# Fitting a nanobody to a Gp6-like head-tail connector protein

The surface that the binder covers on this bacterial Gp6-like head-tail connector protein is built from helices and their adjoining loops. Most of it comes from a stretch near the start of the chain and another near the middle, and it mixes hydrophobic side chains, glycines and charged groups. All structures and outcomes described here are computed predictions, and none comes from an experiment.

Target sequence: MSVIKLAVAKGYLDVIHNADDAKLQALLDGAEDEAAQYMNKALDDLSTDDGLPGSVVLGVMLLLQAAYQATPDDAEKLRRAAEVKLAPYRCGWGA

Starting nanobody (VHH, 119 residues): QVKLQESGGGLVQPGGSLRLSCASSVPISRFIWMGWYRQAPGKQRELVAGISRRGSTDYADSVKGRFTISRDDAKNTVFLQMNSLTTEDTAVYYCNAYELNDDFSRDYWGQGTQVTVSS

Backbone model:
């Protein structure tokens, strides 16, 4: 269950098949949870008539990419990049 | 403003073919994903076919081998070739595009085009 559609995630990752849909949905759910924890905000609370902020979606996609495709070293770089995208939306640090 | 306009729907007999078009008012290279969804009366909207900016395609299992999605960036248009149609393919077909950049993420939807498969 995710705010971002699985089709969008597959388009970002350039996945051309359905074989990993259950795995990708689970990883997408986890990436959204990780982003929400980092920002201390639910993704639904950031939605407007224009959708989610682009940097929030990009942050989630970087976390997903780190989980799905990356080597361990690249995953750390992707996670740092995701934090950069999400940082403007952080509130209530430690809450 | 981004506008998506579907065309090519209509009434067709089982076993027939239709070609749907989705024309975009902006270059389709802006979208990381474009695709077709359909909704039959009383059912949820479901993905039929999608194509990424790089040309990677994805199809629902129910349409594999019968439907082909393609894109023509010069015409700002995505096509859905539908062959071997059955009554289960009767639905309103919606074009969808997704734009993602640092500023925003947005779904764009067409108004839909009716496809009816009946004898």
């Amino acid at each position: 269950m995710s705010v971002i559609k699985l089709a969008v995630a597959k388009g970002y990752l350039d996945v051309i098949h359905n074989a990993d849909d259950a795995k990708l949905q689970a990883l997408l759910d986890g990436a959204e949870d990780e982003a929400a924890q980092y920002m201390n905000k639910a993704l639904d609370d950031l939605s407007t008539d224009d959708g989610l902020p682009g940097s929030v979606v990009l942050g989630v996609m970087l976390l997903l990419q780190a989980a799905y495709q990356a080597t361990p070293d690249d995953a750390e770089k992707l996670r740092r990049a995701a934090e950069v995208k999400l940082a403007p939306y952080r509130c209530g640090w430690g809450a | 403003q981004v506008k998506l306009q579907e065309s090519g729907g209509g009434l067709v007999q089982p076993g027939g073919s239709l070609r749907l078009s989705c024309a975009s008012s902006v270059p389709i290279s802006r979208f990381i994903w474009m695709g077709w969804y359909r909704q039959a009366p009383g059912k949820q909207r479901e993905l039929v076919a999608g194509i990424s900016r790089r040309g990677s395609t994805d199809y629902a299992d129910s349409v594999k081998g019968r439907f082909t999605i393609s894109r023509d960036d010069a015409k700002n248009t995505v096509f859905l070739q539908m062959n071997s149609l059955t009554t289960e393919d009767t639905a309103v077909y919606y074009c969808n595009a997704y734009e993602l950049n640092d500023d925003f993420s947005r779904d764009y939807w067409g108004q839909g085009t009716q496809v009816t498969v009946s004898s």

Numbering is sequential along each chain and follows no antibody scheme. Each round mutates the parent sequence, meaning the best design so far, and is compared with it.

## CDR2 and CDR3

Problem, round 1: The starting design has no reliable placement on the target, so its residues have no assignable contacts. What does Arg54His in CDR2 do?

Solution: It ranks worse. Histidine is shorter than arginine and mostly neutral, but the mutant cannot be placed either, so no contact explains the drop.

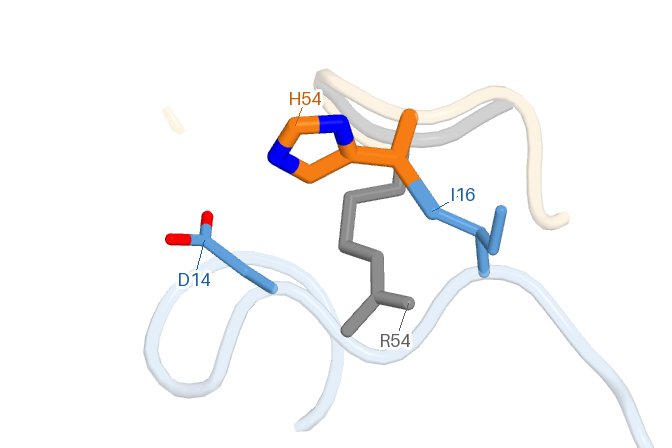
Arg54His, with the old binder laid onto the new pose, shows the old side chain in gray, the new in orange, and target Asp14 and Ile16 in blue. Only one of the repeated predictions is pictured each time, with dashes for its possible hydrogen bonds; the text counts only contacts that most of the models share.

Problem, round 2: Leu100Ala trims a CDR3 side chain with no known partners to a methyl group. How does the design fare?

Solution: The mutant ranks worse, and its position stays uncertain. Lost hydrophobic surface is a possible cause.

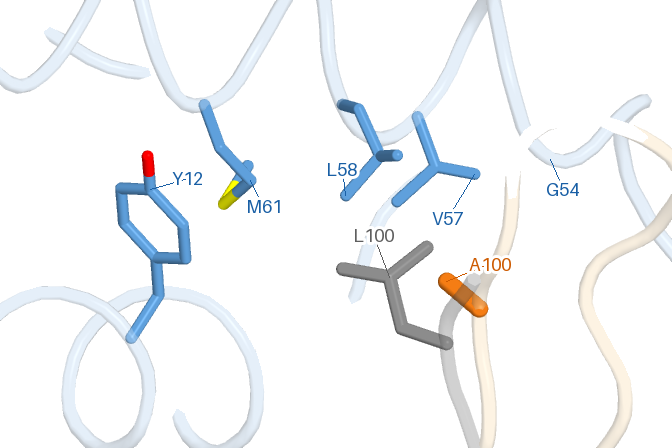
Leu100Ala is shown with target Tyr12, Gly54, Val57, Leu58 and Met61.

Problem, round 3: What follows when Asn101Arg replaces a small neutral amide in CDR3 with a long, positive side chain?

Solution: A worse rank follows. With no dependable model of the complex, the effects of size and charge cannot be separated.

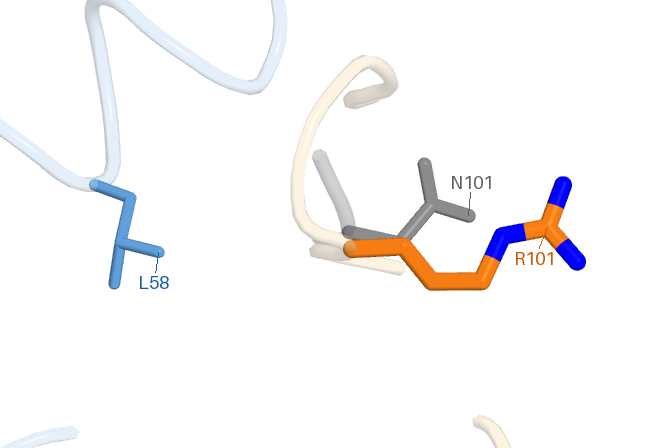
Asn101Arg appears beside target Leu58.

Problem, round 4: Leu100Ser makes binder position 100 small and polar. How does that compare with the parent sequence?

Solution: It ranks worse and yields no trustworthy contacts. Serine, like alanine, may lack the nonpolar bulk this position needs.

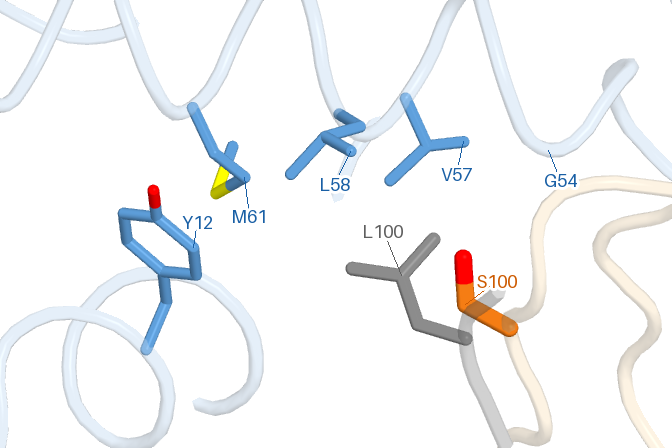
Leu100Ser is drawn with target Tyr12, Gly54, Val57, Leu58 and Met61.

Problem, round 5: Arg106Tyr+Asp107Glu brings an aromatic ring and a longer acid to CDR3 positions whose partners are unknown. What is the effect?

Solution: The rank is about the same, and the pair is not kept. Binder Tyr106 rests against target Asp50, and binder Glu107 forms a salt bridge with target Lys5. Plausible new contacts do not necessarily improve a design.

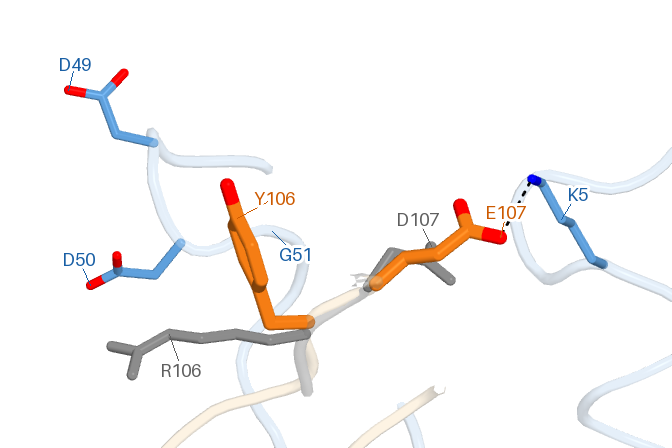
Arg106Tyr+Asp107Glu is shown with target Lys5, Asp49, Asp50 and Gly51.

Problem, round 6: How does the design respond when Asp103Ser removes a negative charge from CDR3?

Solution: It ranks worse. Neither version has a settled placement, which leaves the cause open.

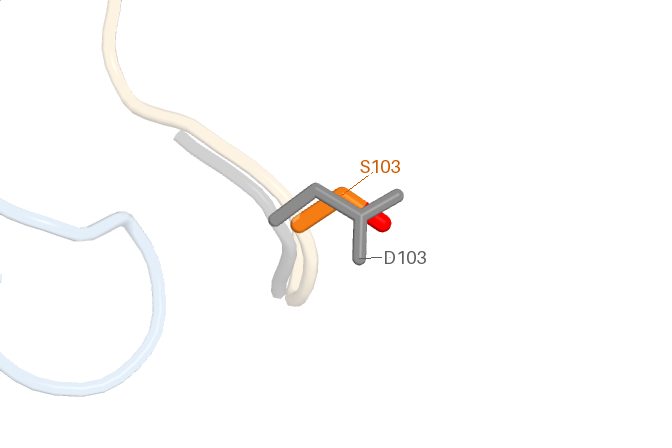
Asp103Ser is shown with no target residue near enough to draw.

Problem, round 7: Leu100Gly removes this binder side chain altogether and frees the backbone. Where does it rank?

Solution: Worse than the parent sequence, again without a clear placement. Alanine, serine and glycine all fall short, suggesting that leucine's hydrophobic bulk matters.

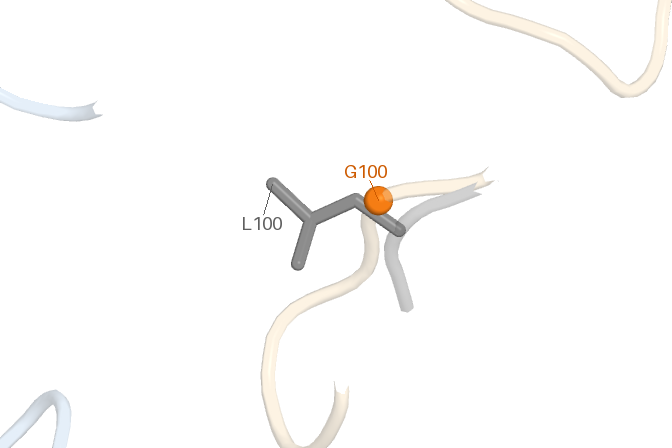
Leu100Gly is shown with the old binder laid onto the new pose and no target residue in drawing range.

Problem, round 8: In CDR2, Ser56Trp+Asp58His exchanges a small hydroxyl side chain and an acid for rings. What happens?

Solution: The pair ranks worse. No contacts can be trusted, and neither mutation can be blamed alone.

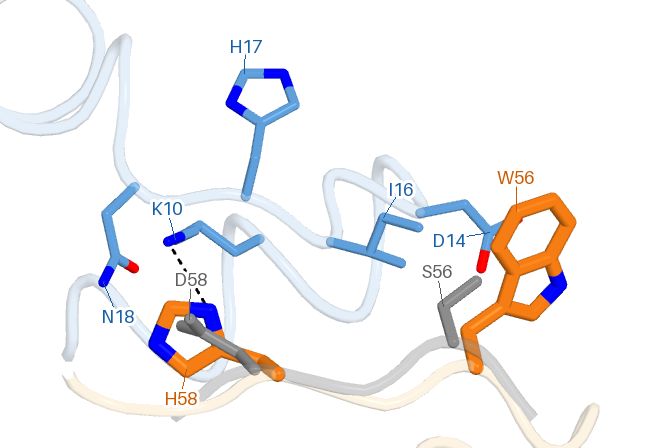
Ser56Trp+Asp58His appears with target Lys10, Asp14, Ile16, His17 and Asn18.

Problem, round 9: What does Ser56Phe do, adding a ring while binder Asp58 stays in place?

Solution: It probably ranks worse, and the starting design remains the parent sequence. An aromatic ring may suit position 56 poorly, though no reliable structure supports that reading.

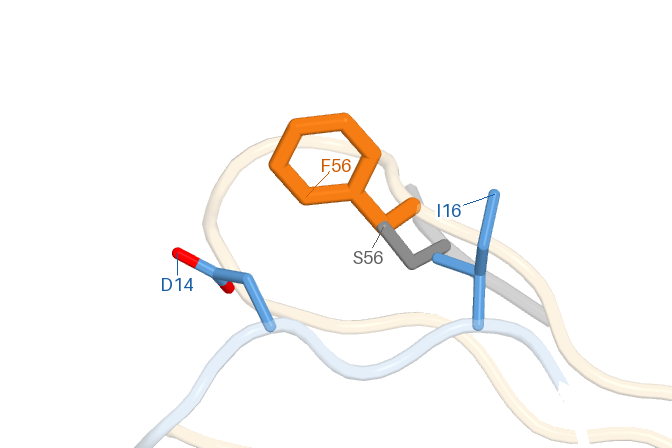
Ser56Phe is drawn beside target Asp14 and Ile16.

Problem, round 10: Ser56Lys+Ser105Leu replaces serines of unknown role with a positive side chain in CDR2 and a hydrophobic one in CDR3. How does the pair do?

Solution: It ranks better and becomes the parent sequence. Binder Lys56 lies against target Asp14 and Ile16, while binder Leu105 meets target Val8 and Val57. Lysine's charged tip and hydrocarbon stem plausibly suit an acid beside an isoleucine, and leucine suits the valines. Either mutation, or both, could be responsible.

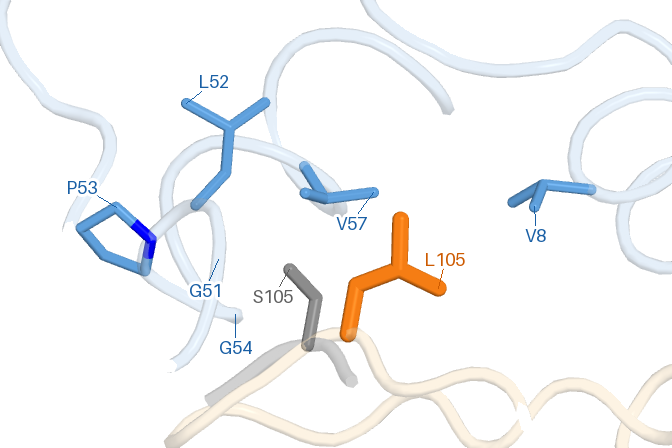
Ser105Leu is shown with target Val8, Gly51, Leu52, Pro53, Gly54 and Val57.

## CDR1 and the flanks of CDR3

Problem, round 11: Binder Ile32 in CDR1 sits against target Val8. What comes of enlarging it with Ile32Trp?

Solution: The design ranks far worse and can no longer be placed with confidence. The indole ring is probably too large for the space beside the target helix.

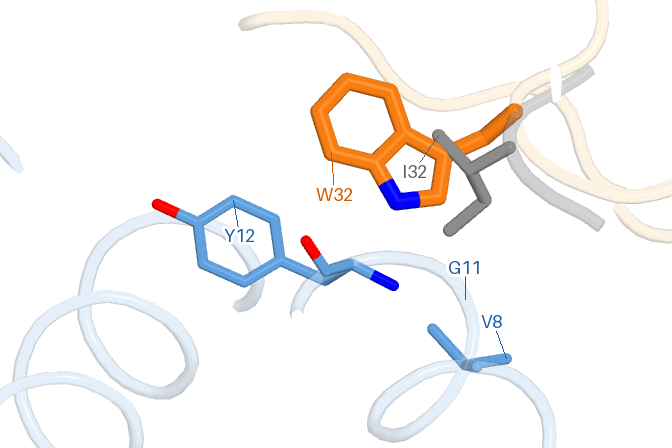
Ile32Trp appears with target Val8, Gly11 and Tyr12.

Problem, round 12: Binder Asp107 makes no lasting contact with the target. What does Asp107Glu do by itself?

Solution: This mutation ranks better and is carried forward. Glu107 also has no steady target partner, but binder Arg54 gains a salt bridge with target Asp14. The benefit may be indirect, perhaps through loop shape, and the contacts do not establish its cause.

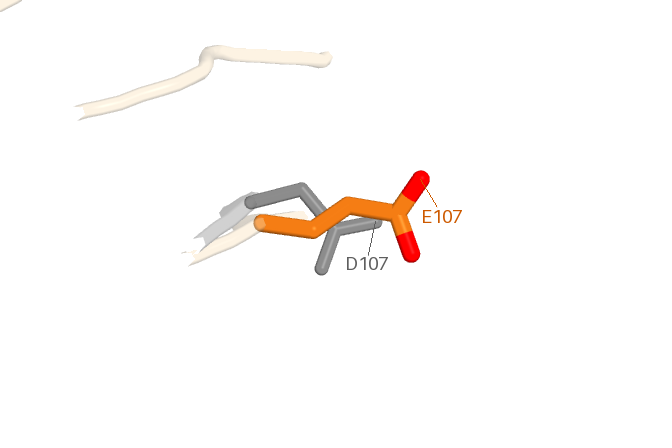
Asp107Glu is shown without target residues, as none is close enough.

Problem, round 13: Binder Asn101 only grazes target Gly54, Ser55 and Leu58. How does Asn101Gly fare?

Solution: It ranks far worse, and the binder's placement becomes uncertain. Asparagine may support a CDR3 shape that neither flexible glycine nor the long arginine of round 3 preserves.

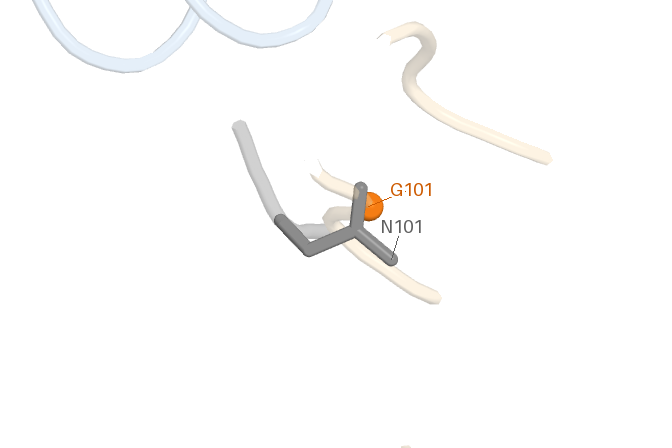
Asn101Gly is drawn with no target residue in range.

## CDR2 beside target Asp14

Problem, round 14: Binder Arg54 leans on target Asp14 and forms a salt bridge with it. What is the result of Arg54Gly?

Solution: The mutant ranks better and takes over as the parent sequence. Binder Gly54 only brushes Asp14, so the salt bridge is evidently dispensable. Glycine may ease the CDR2 turn or relieve crowding. Histidine, which ranks worse in the starting design, would offer less of either benefit.

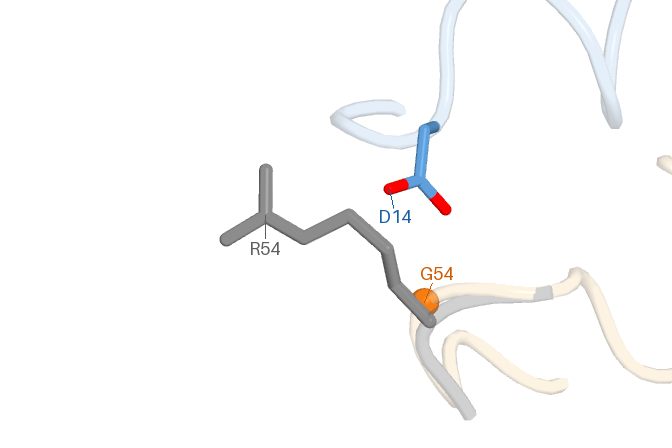
Arg54Gly is shown beside target Asp14.

## The middle of CDR3, and CDR1

Problem, round 15: Binder Phe104 makes only light contact with target Leu52 and Gly54. What does the polar replacement Phe104Gln do?

Solution: The rank is far worse. Gln104 keeps those light contacts, but binder Asp102 no longer rests on target Leu58. The ring may brace CDR3 so that its neighbours can reach the target.

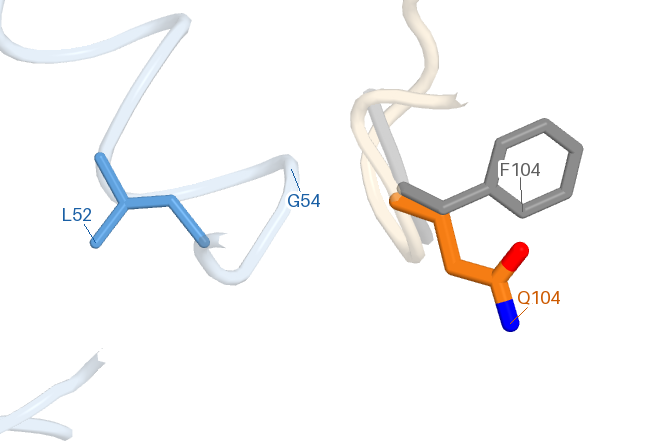
Phe104Gln appears with target Leu52 and Gly54.

Problem, round 16: Asn101Phe puts a ring where the binder's asparagine skims target Gly54, Ser55 and Leu58. How does it compare?

Solution: It ranks far worse, with no dependable placement. Smaller, charged and aromatic replacements all lose ground here, which points to a need for asparagine's particular size and polarity.

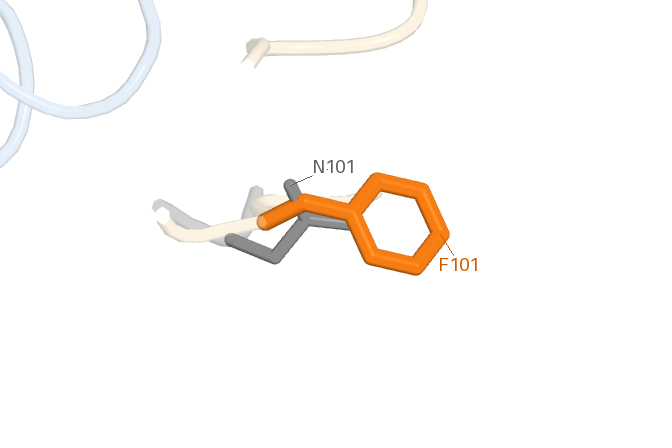
Asn101Phe is shown with no target residue close enough to include.

Problem, round 17: In the current parent sequence, binder Ile32 touches target Val8 and Gly11. What happens with Ile32Tyr?

Solution: Tyrosine ranks far worse, and the complex loses its defined arrangement. Together with tryptophan, it suggests that this spot fits a compact aliphatic side chain and lacks room for a large ring.

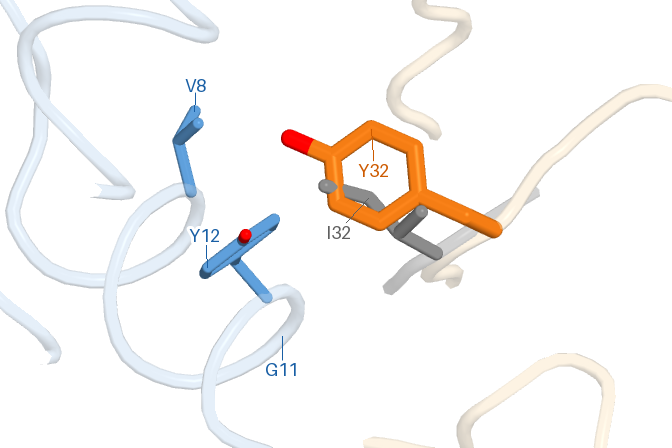
Ile32Tyr is drawn with target Val8, Gly11 and Tyr12.

## The start of CDR2

Problem, round 18: Binder Arg53 has no consistent target partner. What does reversing its charge with Arg53Glu do?

Solution: The design ranks worse. Glu53 finds no steady partner either, and binder Trp33 loses contact with target Gly11. Extra negative charge on a loop facing target Asp14 may be unfavorable, but the contacts do not show this directly.

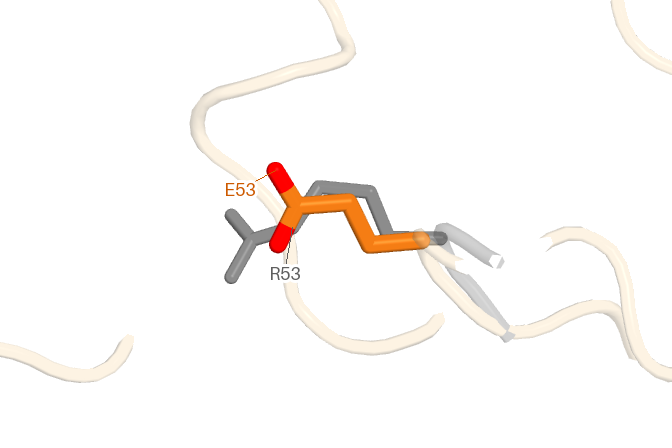
Arg53Glu appears with no target residue near enough to draw.

Problem, round 19: Binder Ser52 forms a hydrogen bond with target Asp14. Ser52Thr keeps the hydroxyl and adds a methyl group. How does it fare?

Solution: It ranks better and is kept. Thr52 retains the hydrogen bond and also nestles against target Gly11 and Ile16, so the methyl probably fills a small gap. Binder Trp33 loses its Gly11 contact here too, making that loss alone a poor explanation for round 18.

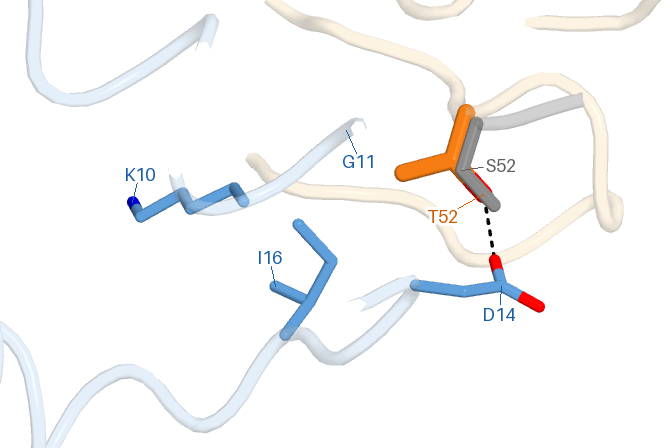
Ser52Thr is shown with target Lys10, Gly11, Asp14 and Ile16.

## The whole interface

The best design overall carries Ser52Thr+Arg54Gly+Ser56Lys+Ser105Leu+Asp107Glu. It ranks far better than the start, and its interface is predicted with confidence.

Final sequence: QVKLQESGGGLVQPGGSLRLSCASSVPISRFIWMGWYRQAPGKQRELVAGITRGGKTDYADSVKGRFTISRDDAKNTVFLQMNSLTTEDTAVYYCNAYELNDDFLREYWGQGTQVTVSS

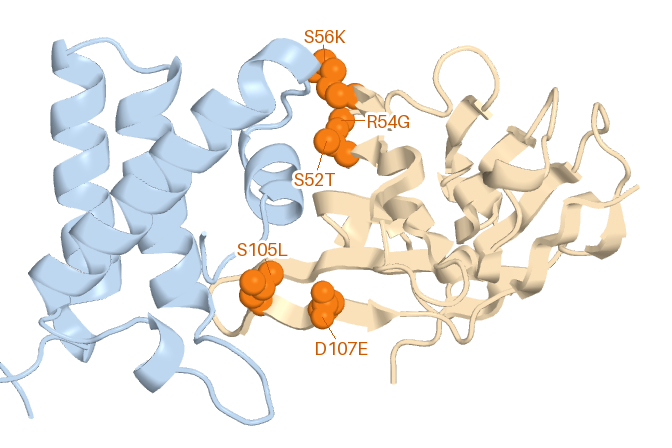
The final complex shows the target in pale blue and the binder in pale orange, with side chains that differ from the start as orange spheres.

The predictions favor aliphatic side chains against the target's hydrophobic helical surface. Binder Ile32 covers target Val8 and Gly11, binder Leu105 spans target Val8 and Val57, and binder Leu100 meets target Val57 and Leu58. Aromatic residues already present extend the patch, with binder Trp33 on target Ala7 and Lys10, and binder Tyr98 on target Lys5, Ala7 and Val8.

Around target Asp14 and Ile16, the favored side chains combine a polar group with some hydrocarbon. Binder Thr52 hydrogen-bonds to Asp14, while binder Lys56 pairs with its charge and hydrogen-bonds to its backbone, and both touch Ile16. Binder Asp58 adds a salt bridge with target Lys10, although it lies near the like charge of target Asp21.

CDR3 also uses its main chain: binder Asp102 and Asp103 make backbone hydrogen bonds with target Ser55 and Gly54, respectively, and Asp102 forms a salt bridge with target Lys85. Despite their slight or absent contacts, binder Asn101, Phe104, Gly54 and Glu107 are favored too, possibly for the loop shapes they allow.

On the binder, the predictions argue against large rings at position 32, small residues at 100, glutamate at 53, serine at 103, glutamine at 104, replacing Asn101, and probably aromatics at 56. They favor a close fit, with modest side-chain growth where there is room and the middle of CDR3 left intact.